Interface edits in a minibinder against HndB

The target is the bacterial NADP-reducing hydrogenase subunit HndB.

Target sequence: MKITSIEDLKRIKEEAQKNTLLREGTADIKIVVCMGTCGIAAGARQVMSSLLDEVSKRNLKNVIITQAGCIGLCDREPLISVEKGGEKVYYGDLSPDKARQIISSHVVNGQIIGEWVVHTER

Starting binder sequence: SKMEMLNIIEEILENPPVIAEMLKILGVESEEDIDEFEEQLLEIAEAEEDYHDEELDRELIRAIRRLRRRMKEIFRILNQ

The two are predicted to dock like this:
């Protein structure tokens, strides 16, 4: 894009500031895989593997993947949480394929897949 | 005015994430695109000459060169 005036420069600055504010909370992304006994039996290990593979293939350096025990939603496992932009969302009844789509949609593009959400934290 | 332009550039320099977004908005694909942007800024600065204030001219040129340098640094980080 070519600029020819101070007003053009100001306009670019203002657009950049707006975009930065909209993405301010997305610098650090934390994914927690529920790896309790129920989750492992339901396939949490395969879900973890898919998440790690997708993050590696996409070279996402701002994403942390960890594991935790049962959080009381055992009937919805495999279960993960994604914390991005100060918002924490739990996805349940997951498969390896759904986990990859969560990376693509929510982690990369900022689009929560509401259809798969089972719980949110305030 | 040159003062207005200087204030805009200084505000950009204080905020590296804004610089990163400017690279996207401007469609920067190479460091040569950043050099072209610097030339556009220099042309804009020169066109704002109502009267000669050599100190303001020097400050504005310095700020433009700092912005070019920072844009290149951030561009390199994003393309590693």

All structures and outcomes here are computational predictions, not experimental measurements.

The first mutant is I25V/F37Y. In the starting template, binder I25 rests against target I12, E15 and A16, and binder F37 against target I3. The modelled interface is about as good as before, so the template stays. V25 keeps only target E15, while Y37 adds packing and a hydrogen bond to the backbone of target M1. Loss and gain may cancel.

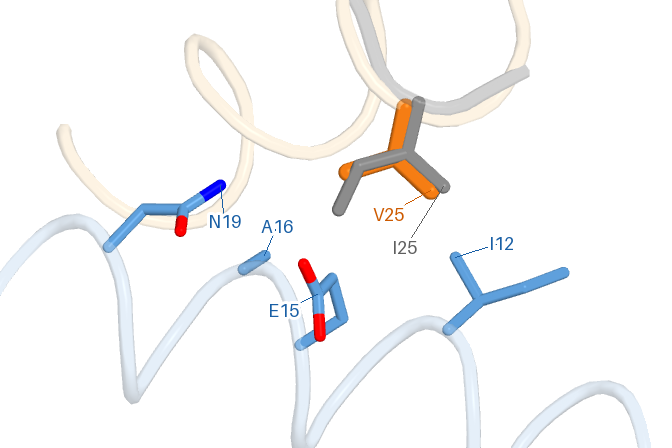
I25V near target I12, E15 and A16, with the old side chain gray, the new one orange and target residues blue. The close-ups each come from a single predicted structure, whose polar contacts are dashed; the text follows the consensus of the predictions, so the two can differ.

In P17A/E21N/K24R/E38Y, the main contact residue replaced is E21, which touches target A16 and N19 and forms a salt bridge with target R23, near binder K24. The calculation has no real preference, and the edits are dropped. N21 trades the salt bridge for a hydrogen bond to the backbone of target A16, possibly an even exchange. The other new residues make little or no contact.

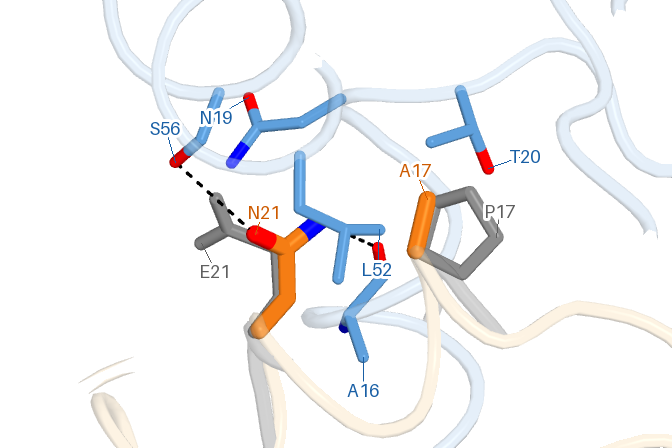
E21N and P17A near target A16, N19, T20 and L52.

M5Y/K24R/F37D/I44N changes K24 and three hydrophobic residues that together cover target I3 to I6 and L9. The mutant is disfavored by the calculation. It cannot be placed reliably on the target, so its contacts are unknown, but polar residues at binder 37 and 44 plausibly suit this greasy patch poorly.

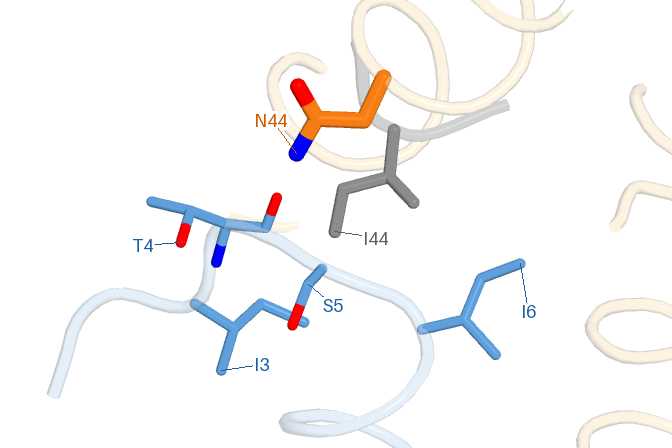
I44N overlaid on the template's pose, beside target I3, T4, S5 and I6.

I12E replaces a binder helix 1 residue that lies against target K13. The calculation disfavors it and finds no dependable binding arrangement. Although glutamate could pair with lysine, this position probably needs nonpolar packing along the lysine's carbon chain.

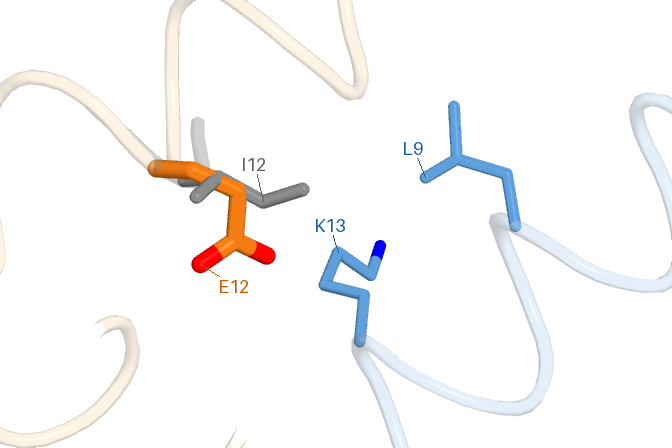
I12E overlaid on the template's pose, beside target L9 and K13.

L26M alters a residue that touches target I12 and shares a backbone hydrogen bond with target M1. The modelled interface holds level, and leucine stays. M26 keeps both interactions, consistent with a conservative swap, though some packing is lost elsewhere.

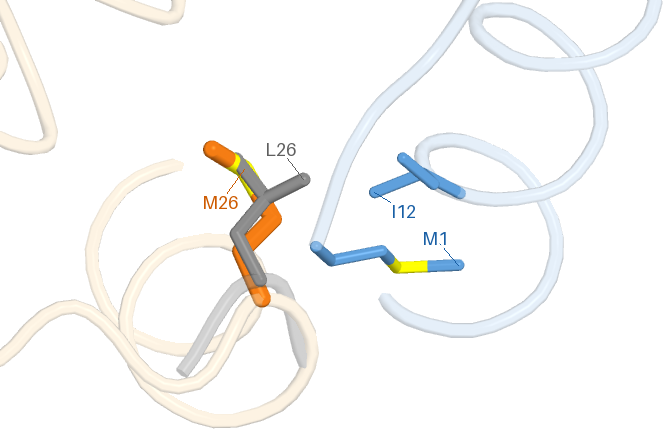
L26M beside target M1 and I12.

E11D shortens a side chain that lies along target K13, forms a salt bridge with it and hydrogen-bonds to target Q17. The calculated effect is neutral, and the edit is not kept. D11 retains only the salt bridge, which suggests that the charge pair is the useful part.

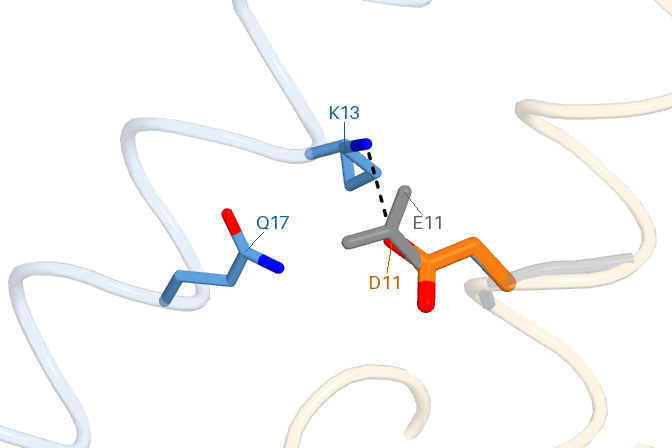
E11D beside target K13 and Q17.

P16A changes a proline at the start of helix 2 that has no stable target contact. The modelled interface improves, and this mutant becomes the template. Binder A16 sits against target M48 and I65 and forms a backbone hydrogen bond with I65, in a target strand. Binder N15 now touches target I64 and also bonds to the I65 backbone. Proline lacks an amide hydrogen, so replacing it probably lets the binder pair with the strand's edge.

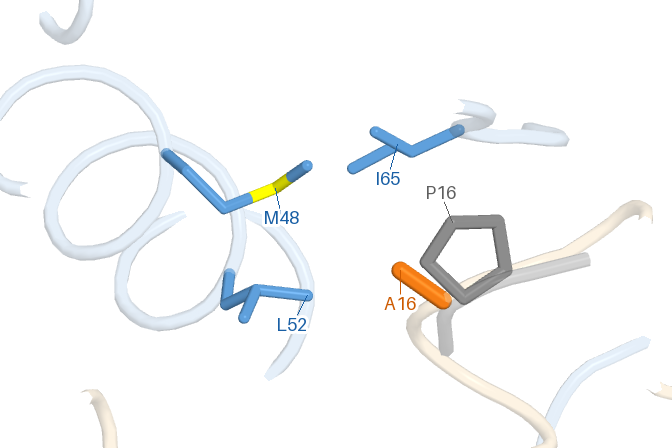
P16A beside target M48, L52 and I65.

E4Y/A16D replaces that alanine along with E4, which touches target I6. The calculation rates the mutant about equal, leaving the template unchanged. Y4 adds a hydrogen bond to target K10, while D16 loses the packing but keeps the backbone bond to target I65. That bond may matter more than the side chain, or Y4 may compensate.

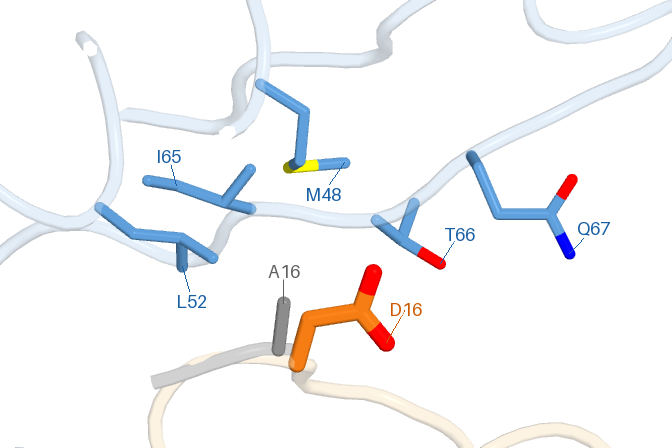
A16D near target M48, I65 and Q67.

E14N/N15L edits the binder loop where the E14 backbone bonds to target T66 and N15 engages target I64 and I65. The modelled interface deteriorates. Both new residues make backbone bonds to target Q67 instead, and helix 1 loses contacts with target K13 and Q17. The loop seems to slip along the strand, perhaps because leucine cannot supply asparagine's side-chain hydrogen bond.

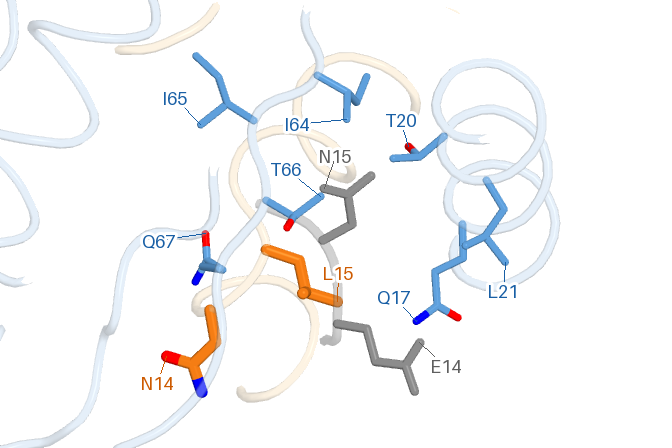
N15L and E14N along target I64 to Q67.

E11D/E21Q changes two glutamates, the first facing target K13 and Q17, the second target A16 and N19. The pair is favored by the calculation and enters the template. D11 keeps its predecessor's contacts, and Q21 retains a hydrogen bond to target N19 while adding packing against target T20. Binder R70 and Q80 gain hydrogen bonds to target Q67 and the backbone of target R45, respectively. E21Q is the likelier contributor, since E11D alone is neutral, though that comparison uses an earlier template.

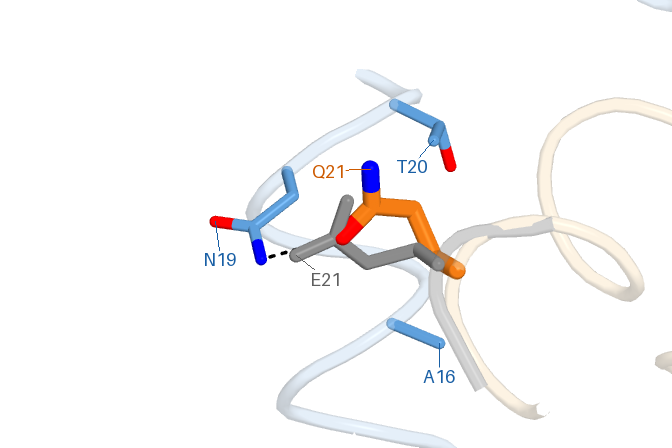
E21Q beside target A16, N19 and T20.

A16P/P17D/Q21E/E73R changes binder A16 on the target strand, P17 against target T20, L52 and I65, Q21 by target N19, and E73, which bonds to target Q67. The modelled interface deteriorates sharply. Binder positions 15 and 16 lose their hydrogen bonds to target I65, D17 only grazes the target, and R73 has no lasting contact. Proline's missing amide hydrogen and a charge beside a hydrophobic patch are likely causes, but neither is isolated.

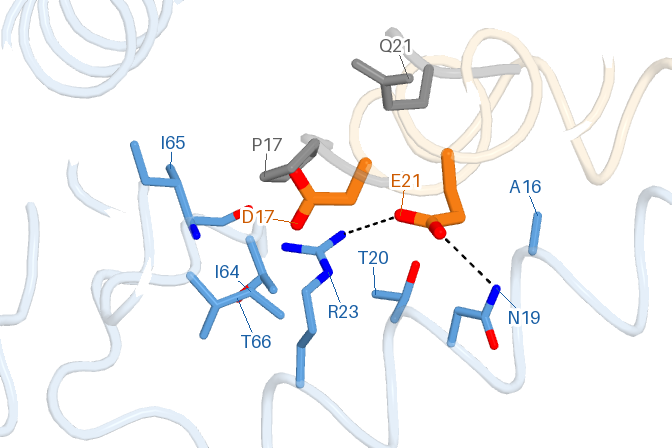
P17D and Q21E near target N19, T20, R23 and I65.

A16D/P17F/Q21D/R66I revisits the same helix 2 contacts and adds R66, which has no steady partner. It is strongly disfavored by the calculation. F17 touches target L52 and I65, and D21 gains a salt bridge to target R23, but the hydrogen bonds to target I65 and N19 disappear. Since D16 is compatible with strand pairing in E4Y/A16D, the bulky ring or the change at 21 may be displacing the helix.

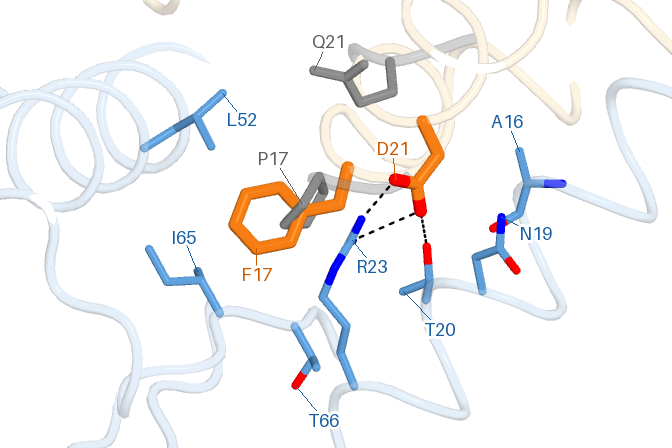
P17F and Q21D near target N19, R23, L52 and I65.

I77L swaps a helix 4 residue nestled against target R45, M48 and S49 for its isomer. The modelled interface deteriorates markedly. L77 only brushes target R45 and S49, and binder E73 and Q80 lose their hydrogen bonds to the target. Isoleucine's branching close to the backbone apparently gives a fit that hydrophobicity alone cannot.

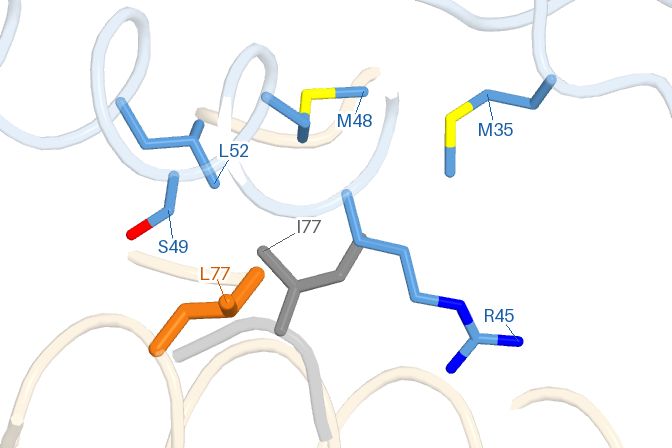
I77L beside target R45, M48 and S49.

P17V/M22I/R70N/E73M replaces P17, against target T20, L52 and I65; M22, against target I12; and two residues hydrogen-bonded to target Q67. The calculation favors the mutant, and all four edits are carried forward. V17 reaches target V55 in place of L52, I22 adds target A16, and M73 lies against target Q67, which N70 hardly reaches. Better nonpolar packing may outweigh the lost hydrogen bonds, although no single edit can be credited.

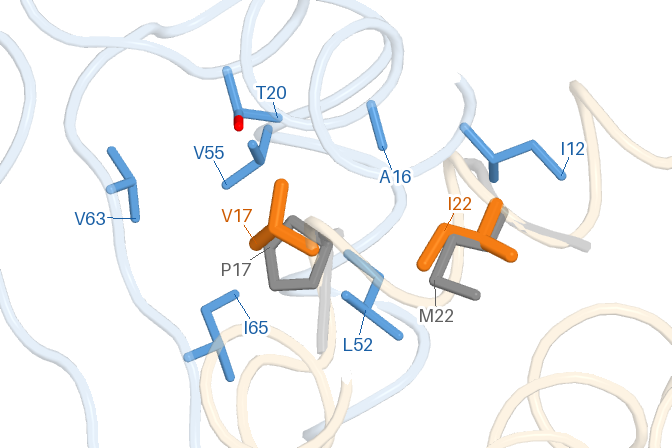
P17V and M22I near target I12, A16, T20, V55 and I65.

In V18L/I44N, the original valine lightly contacts target A16, Q17 and T20, and the isoleucine covers target I3, T4 and S5. This mutant is heavily disfavored by the calculation. L18 settles against target A16 and Q17, and N44 bonds to the backbone of target S5 but leaves I3 and T4. Binder N15 also loses its bond to target I65. Lost hydrophobic cover, a shift caused by the larger leucine, or both could be responsible.

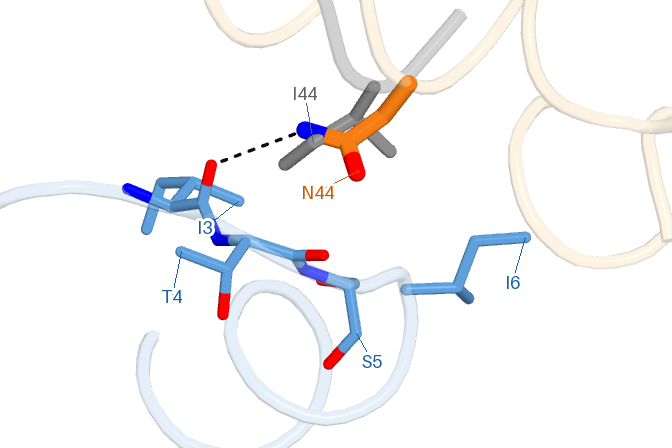
I44N beside target I3, T4, S5 and I6.

Q40V/N70Q changes Q40, which touches target K2 and bonds to the backbone of target I3, and N70, at the fringe of target Q67. The modelled interface deteriorates. Q70 gains a hydrogen bond to target Q67, but V40 merely rests against target I3, and binder L26 loses its backbone bond to target M1. Valine's side chain cannot hydrogen-bond, which probably loosens the modelled hold on the target's N-terminus.

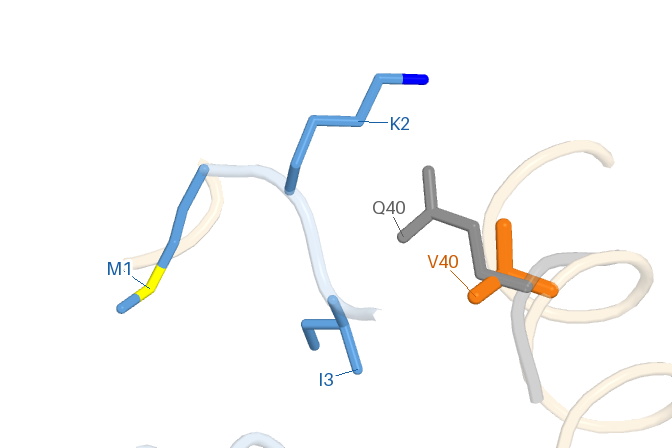
Q40V beside target M1, K2 and I3.

The best design carries E11D/P16A/P17V/E21Q/M22I/R70N/E73M. The calculation favors it over the start by a wide margin and predicts its interface with confidence.

Final binder sequence: SKMEMLNIIEDILENAVVIAQILKILGVESEEDIDEFEEQLLEIAEAEEDYHDEELDRELIRAIRRLRRNMKMIFRILNQ

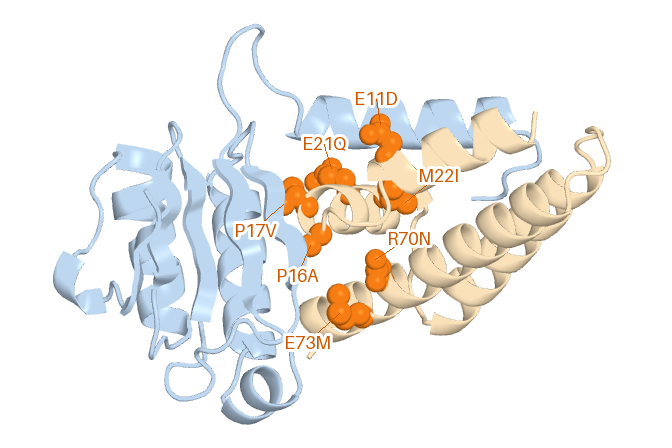
The final complex, with the target pale blue, the binder pale orange and side chains that differ from the start as orange spheres.

The predictions favor a binder that hydrogen-bonds to the target backbone at I65, using asparagine at binder position 15 and a residue with a free amide hydrogen, such as alanine, at 16. Nearby they favor compact nonpolar side chains: isoleucine at 77 against target R45, M48 and S49 and, as part of a group of edits, valine at 17 and isoleucine at 22. An acid at binder 11 suits target K13, and glutamine at 21 suits target N19. The target's N-terminal stretch and first helix are covered by hydrophobic binder residues 5, 8, 12, 25, 37, 41 and 44, with binder Q40 bonding to the target backbone.

The predictions argue most directly against proline at binder 16, glutamate at 12 and leucine at 77. Combined edits also caution against leucine at 15, acidic or bulky residues at 17, valine at 40 and asparagine at 44. In these models, a new salt bridge or hydrogen bond elsewhere does not make up for losing the pairing with target I65.